# Side-chain replacements in a minibinder against a sterol-binding-like protein

The target is a sterol-binding-like protein from Conidiobolus coronatus.

Target sequence: MTKSAQVFKQIDAAFKSFDAKEAEKLAKQAKAVFLFEIKDGSNVQHFTVDLKSGSPQVKEGKPAKADVTITTDDALFVQLFEGKANAQKAFMQGKIKVKGQMMLATKLDNLFKGVRAKANL

Starting binder sequence: SRRERLKRILRGLARYLRRIRRRGRGFPDPDDLDNILNLAESFLRRIDTDESVEDMVEDLLKELQDNYPELKRLIDRLEN

In silico complex, binder last:
């Protein structure tokens, strides 16, 4: 199990603790389906974060359709979620790759900040 | 070539957005303006040395054409 898989479990737990007002506030920030492709050596894990349909959800695997796909390695993803690295800067430096709606990638740092606040991280 | 076309469009986009930012109006969301400008400038710096940049620029241009009518008109003109 990658460190990112553990982070996605934390994100899912945070989502499940949101009340309706908190869930609506988060969904308004992005209203999108994110596919995260996490590289671990030669293997790639896929995680879906759905902020578009109903309550925020995390699922392992690919969605039917992603609005944006974010590709990064395992260690960098953990640093981005923890706020130890900046997603916009990492994207501008070519350390993460983005397919689809590029403008959504510029909002990742704020999204992670909101999730961390709920998860008390 | 595809790369030279994309570079021409990115340069024109950056010039336009810098002008609008200087004037302080004419764009719906100033955060979007800054983000698009930063993306365009970053892509221009990288497009000759990072082979993945061309596909990302195509994605960005499609998103801009779909969501910002004024940028669609500009991008259409820059296509020749």
């Amino acid at each position: 199990m990658t460190k990112s898989a553990q982070v996605f479990k934390q994100i899912d737990a945070a989502f499940k603790s949101f009340d309706a007002k908190e869930a609506e506030k988060l969904a308004k920030q992005a209203k999108a389906v994110f596919l995260f492709e996490i590289k671990d050596g030669s293997n790639v894990q896929h995680f879906t974060v759905d902020l578009k349909s109903g309550s925020p959800q995390v699922k392992e695997g690919k969605p039917a359709k992603a609005d944006v796909t974010i590709t990064t390695d395992d260690a960098l993803f953990v640093q981005l979620f923890e706020g130890k690295a900046n997603a916009q800067k990492a994207f501008m430096q070519g350390k993460i790759k983005v397919k689809g709606q590029m403008m959504l990638a510029t909002k990742l740092d704020n999204l992670f900040k909101g999730v961390r606040a709920k998860a008390n991280l | 070539s595809r790369r030279e076309r994309l570079k021409r469009i990115l340069r024109g986009l950056a010039r336009y957005l810098r002008r609008i930012r200087r004037r302080g109006r004419g764009f719906p969301d100033p955060d979007d303006l800054d983000n698009i400008l930063n993306l365009a400038e970053s892509f221009l710096r990288r497009i000759d040395t990072d082979e993945s940049v061309e596909d990302m620029v195509e994605d960005l241009l499609k998103e801009l054409q779909d969501n910002y009518p004024e940028l669609k008109r500009l991008i259409d003109r820059l296509e020749n």

Every structure described here, and every gain, loss or lack of change, is computed rather than measured.

1. The binder mutant L39→M + S42→D + F43→T has a much weaker modelled interaction than the starting sequence, which remains the parent. In the parent's second helix, L39 rests against target F91 and M92, F43 against F91, and S42 hydrogen-bonds to the M92 backbone. The mutant cannot be placed reliably on the target. Losing an aromatic ring and adding a charge probably suit this nonpolar patch poorly, but the effects cannot be separated.

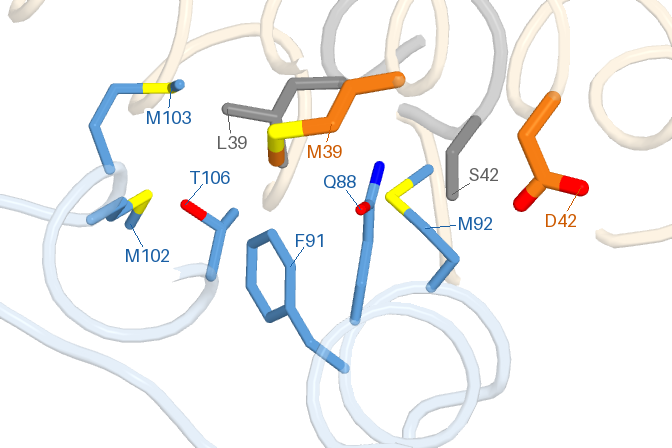
L39→M and S42→D near target F91 and M92, with old side chains in gray, new ones in orange and target residues in blue. Here and below, any dashes link polar atoms that lie close in one sampled model; only those that persist from model to model count as bonds in the text.

2. R3→K leaves the modelled interaction essentially unchanged and is not kept. Neither side chain makes lasting contact with the target from this site in the first helix.

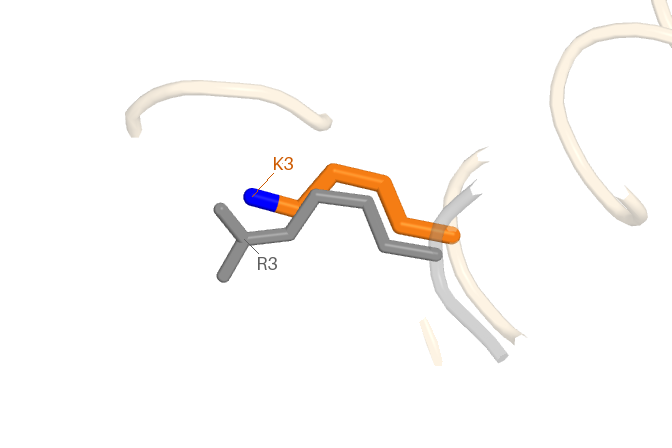
R3→K, with no target residue near enough to show.

3. With S52→A + D59→E + E63→D, the modelled interaction holds level, and the parent sequence stands. In the third helix, binder S52 only grazes the target, and E59 preserves the hydrogen bond to the backbone of target G100. Binder D63, like glutamate, bonds to the backbone of target M102 and M103. Contacts shift elsewhere, but a shorter acid appears acceptable in this combination.

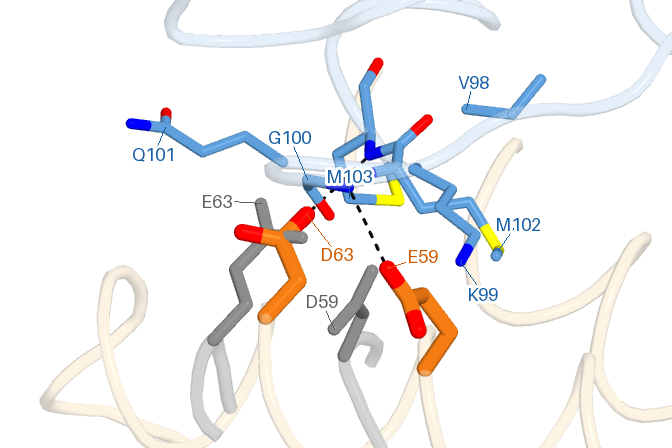
E63→D and D59→E beside target G100, Q101, M102 and M103.

4. E63→Q weakens the modelled interaction sharply and is discarded. Glutamine is nearly the same size as glutamate, yet no dependable binding geometry remains. Target M102 and M103 begin a helix, where exposed backbone NH groups generally favor a negative charge, so a neutral amide is probably a poor substitute for the carboxylate.

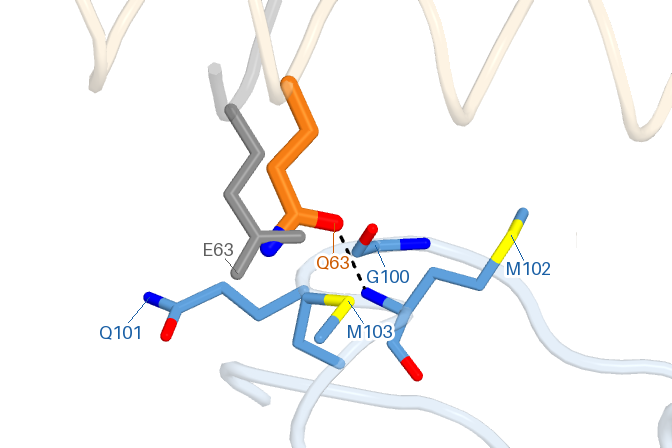
E63→Q beside target Q101, M102 and M103.

5. For N35→Q + R46→K + E63→G, the modelled interaction is far weaker, and the parent sequence is retained. In the parent, N35 hydrogen-bonds to target Q88 and T106, and R46 to the backbone of target F91. The mutant has no convincing docked position. Removing the acid at binder position 63 could be enough, although the other replacements may contribute.

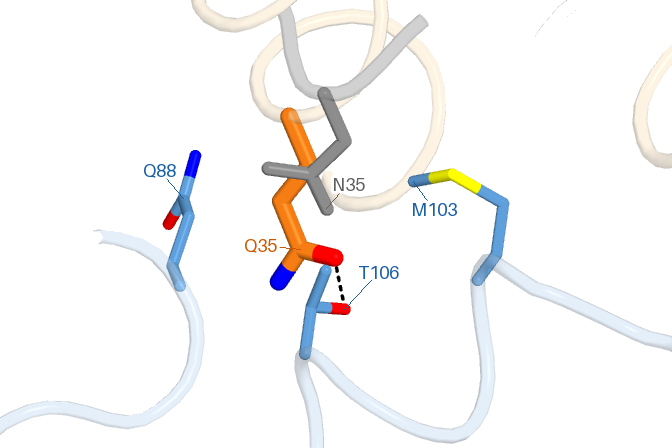
N35→Q near target Q88, M103 and T106.

6. L39→Y makes the modelled interaction much stronger, and this mutant becomes the parent sequence. Leucine touches target F91 and M92. Tyrosine keeps F91, reaches target M102, M103 and T106 in place of M92, and hydrogen-bonds to the M102 backbone. The gain plausibly comes from a ring that covers more nonpolar surface while its hydroxyl finds a polar partner.

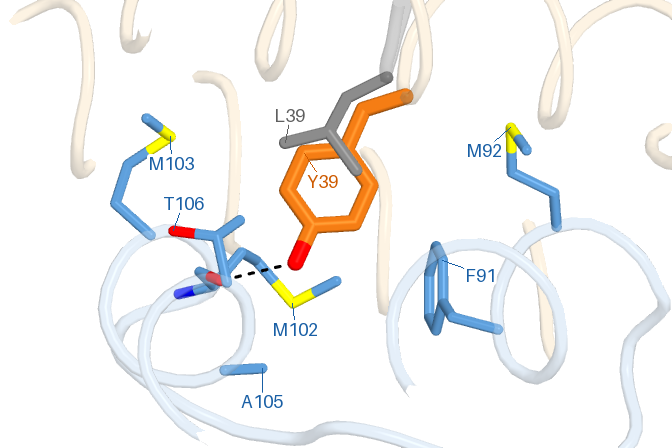
L39→Y among target F91, M92, M102, M103 and T106.

7. After R46→E, the modelled interaction becomes much weaker, so arginine stays. Binder R46 donates a hydrogen bond to the backbone of target F91, whereas the mutant finds no well-defined placement. Glutamate cannot donate that bond, and its charge may be unwelcome near backbone carbonyl oxygens.

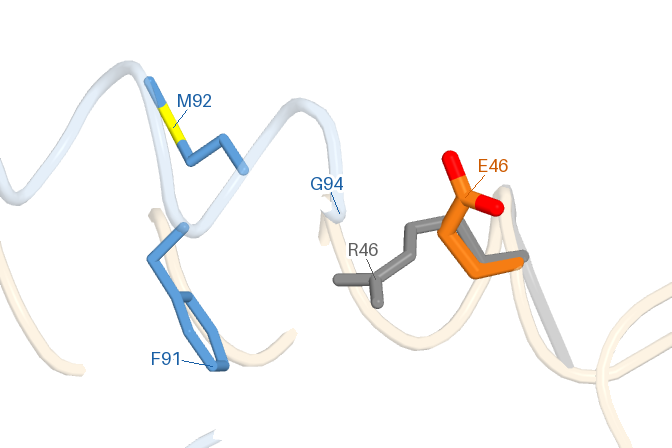
R46→E, superimposed on the parent's pose, near target F91, M92 and G94.

8. Combining D32→E + F43→L + R46→E greatly weakens the modelled interaction, and none is kept. The parent sets D32 against target M103 and F43 against target F91, but the mutant's contacts are uncertain. Since R46→E is damaging alone, little can be learned about its companions.

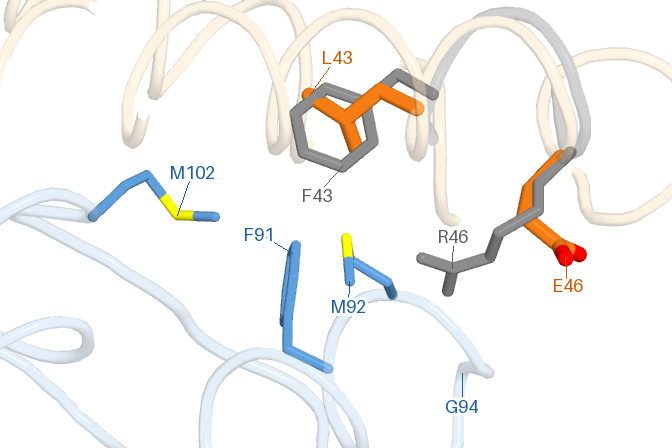
R46→E and F43→L, overlaid on the parent's pose, near target F91, M92 and M102.

9. The modelled interaction gets stronger with N35→H + L60→F + K72→R, and all three enter the parent sequence. Binder H35 gives up asparagine's hydrogen bond to target T106 but still touches it, adding packing and a backbone hydrogen bond with target Q88. Binder F60, like leucine, lies against target M102, while position 72 in the fourth helix has no persistent contact. Elsewhere, binder D32 gains a salt bridge to target K107 and binder N38 a hydrogen bond to Q88, while binder R46 and D59 lose their bonds to the target backbone. Those bonds thus seem dispensable, but no single replacement can be credited with the gain.

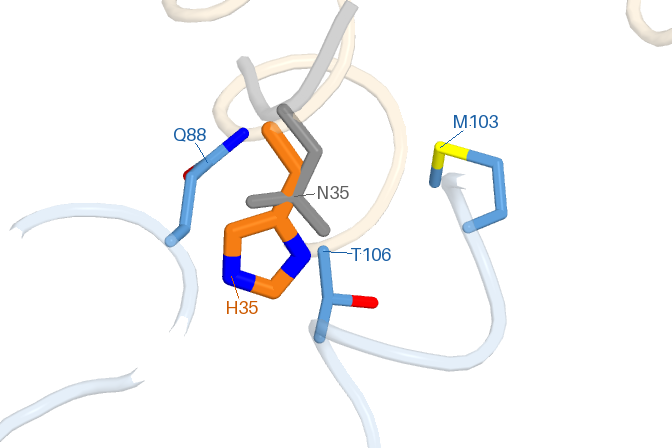
N35→H beside target Q88, M103 and T106.

10. E63→R gives a far weaker modelled interaction and is rejected. Glutamate bonds to the backbone of target M102 and M103; with arginine, no trustworthy complex emerges. This fits the inference that the start of this target helix favors a negative charge.

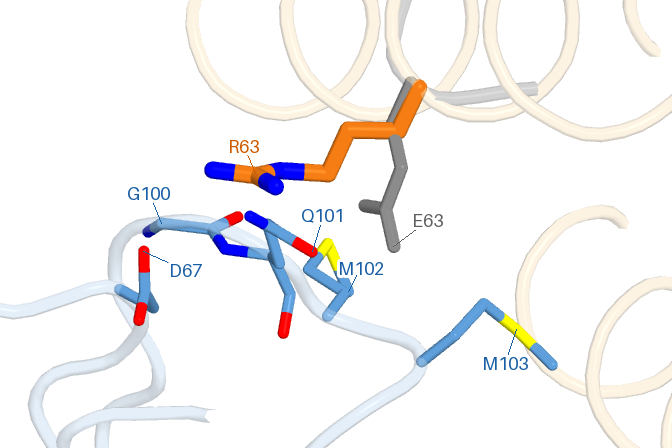
E63→R, placed on the parent's pose, near target Q101, M102 and M103.

11. In I36→A + M56→K + D59→A, the modelled interaction weakens greatly, leaving the parent sequence in place. Binder A36 only brushes target M103, against which isoleucine packs. Binder K56 still meets target F91 but brings a charge to its ring, and D59 has no steady contact to lose. Binder H35 and N38 also shed contacts with target Q88. Poorer hydrophobic packing at 36, 56 or both is a likely cause.

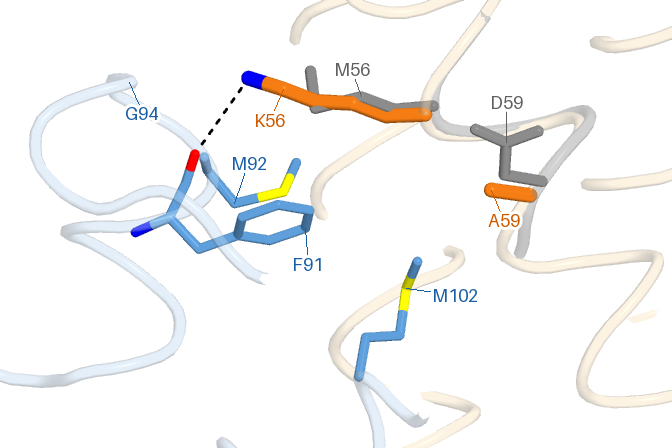
M56→K and D59→A near target F91 and M102, with the parent laid onto the mutant's pose.

12. N38→S + Y39→I + F43→I makes the modelled interaction much weaker and is set aside. Binder S38 keeps the hydrogen bond to target Q88 but no longer touches target M92. Binder I39 still meets target F91 and M102 but lacks tyrosine's backbone bond and wider reach, and I43 makes no stable contact. The shorter, branched side chains probably cannot span the surface that the rings cover.

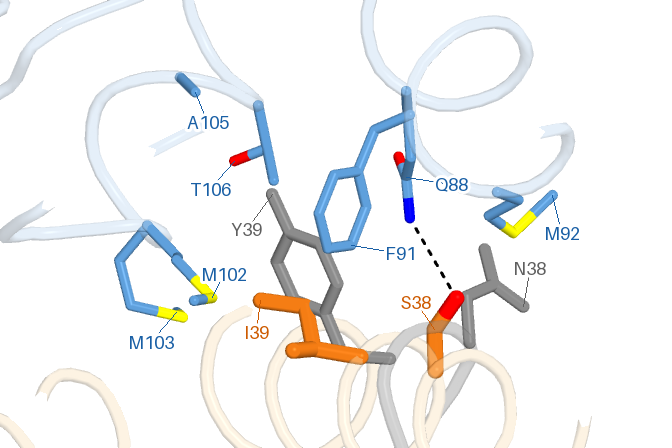
Y39→I and N38→S among target Q88, F91, M92 and M102.

13. With Y39→N + S42→Y + M56→Y, the modelled interaction weakens severely, and the parent sequence continues. The parent has Y39 at the center of the interface, S42 on target M92 and M56 on target F91; the mutant cannot be positioned with confidence. Loss of the central ring and crowding beside it are both possible explanations.

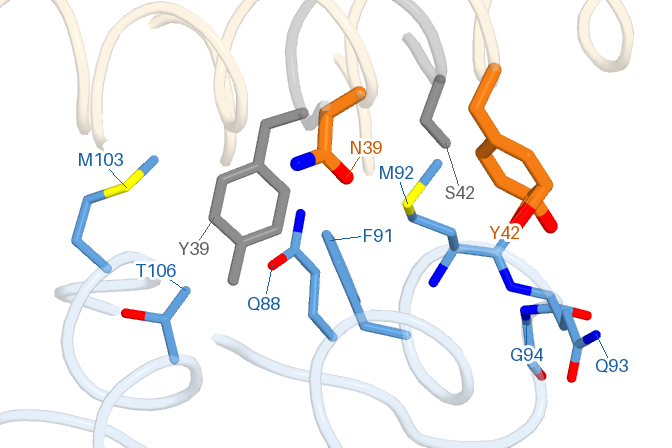
Y39→N and S42→Y near target Q88, F91, M92 and M103.

14. H35→N + S42→G + R72→K has little effect on the modelled interaction and is not adopted. Binder N35 recovers its hydrogen bond to target T106, while G42 only skims target M92. Reversing two replacements from mutant 9 at no evident cost hints that F60 matters to that gain, although the accompanying glycine prevents a clean comparison.

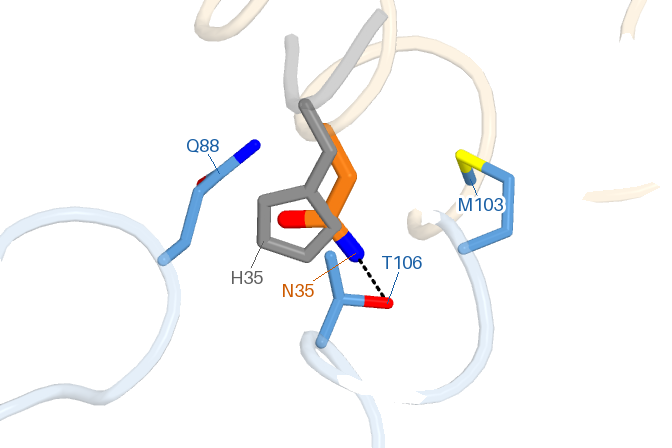
H35→N beside target Q88, M103 and T106.

15. M56→K alone leaves the modelled interaction much weaker, so methionine is retained. Methionine packs against target F91, whereas lysine barely reaches it, and binder N38 loses its contacts with target Q88 and M92. The site appears to favor a nonpolar side chain, and this replacement could account for much of the loss in mutant 11.

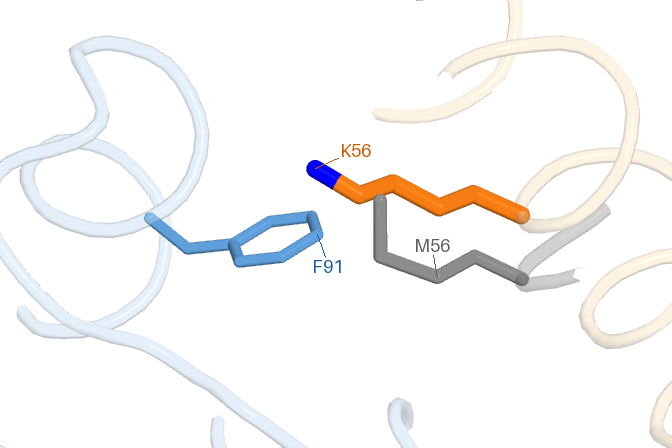
M56→K beside target F91.

16. The modelled interaction gets weaker with S42→Q, which is dropped. Both side chains touch target M92, but binder N38 loses its own contact with that methionine. Given the tolerance of glycine in mutant 14, the longer glutamine may be crowding its neighbors.

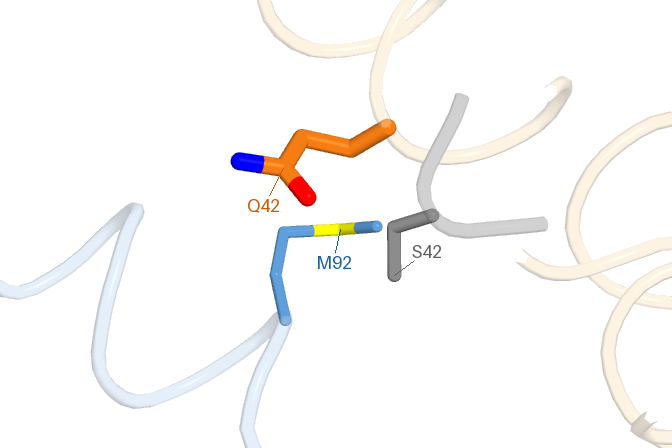
S42→Q beside target M92.

17. Q65→R makes no appreciable difference to the modelled interaction, and the parent sequence is unchanged. Neither residue at this third-helix position engages the target consistently.

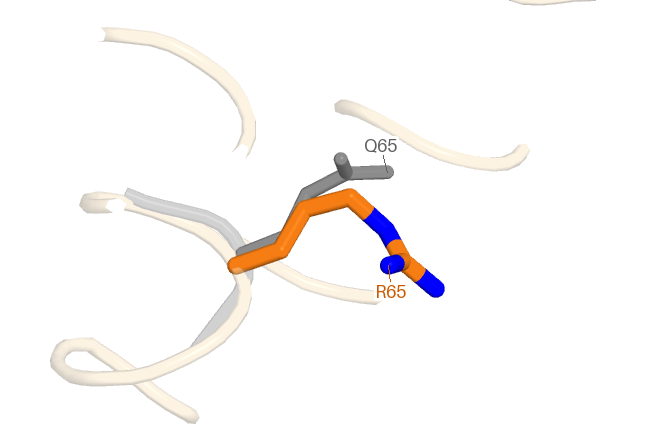
Q65→R, with no target residue close enough to draw.

The best design is mutant 9, which carries N35→H + L39→Y + L60→F + K72→R relative to the start. Its modelled interaction is much stronger than that of the starting sequence, and its interface is predicted with confidence.

Final binder sequence: SRRERLKRILRGLARYLRRIRRRGRGFPDPDDLDHILNYAESFLRRIDTDESVEDMVEDFLKELQDNYPELRRLIDRLEN

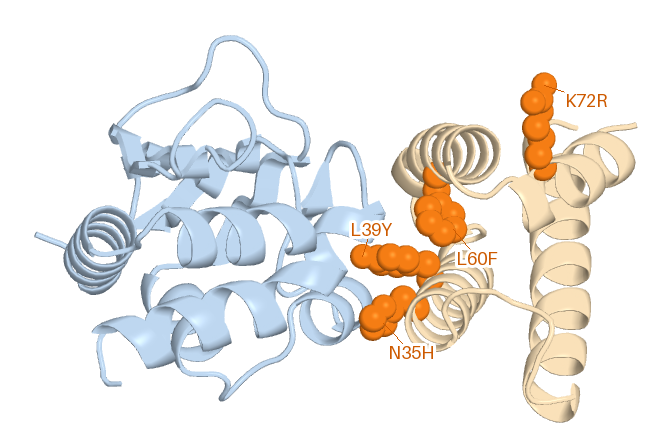
The final complex, with the target in pale blue, the binder in pale orange and side chains that differ from the start as orange spheres.

The predictions favor a binder whose second and third helices cover the nonpolar surface of target F91, M92, M102 and M103 while satisfying the nearby backbone. The clearest preferences are tyrosine at binder position 39, for both packing and hydrogen bonding, and an acid at 63, facing the backbone of target M102 and M103. Nonpolar M56 supports them, as apparently do I36, F43 and F60, although these three are changed only in combinations.

At the edge, the predictions favor a small residue at binder position 42 and accept histidine or asparagine at 35, with binder N38 and D32 offering polar partners to target Q88 and K107. They disfavor a neutral or positive residue at binder position 63, glutamate at 46, lysine at 56, added bulk at 42 and, with less certainty, smaller side chains in place of the rings at 39 and 43 together.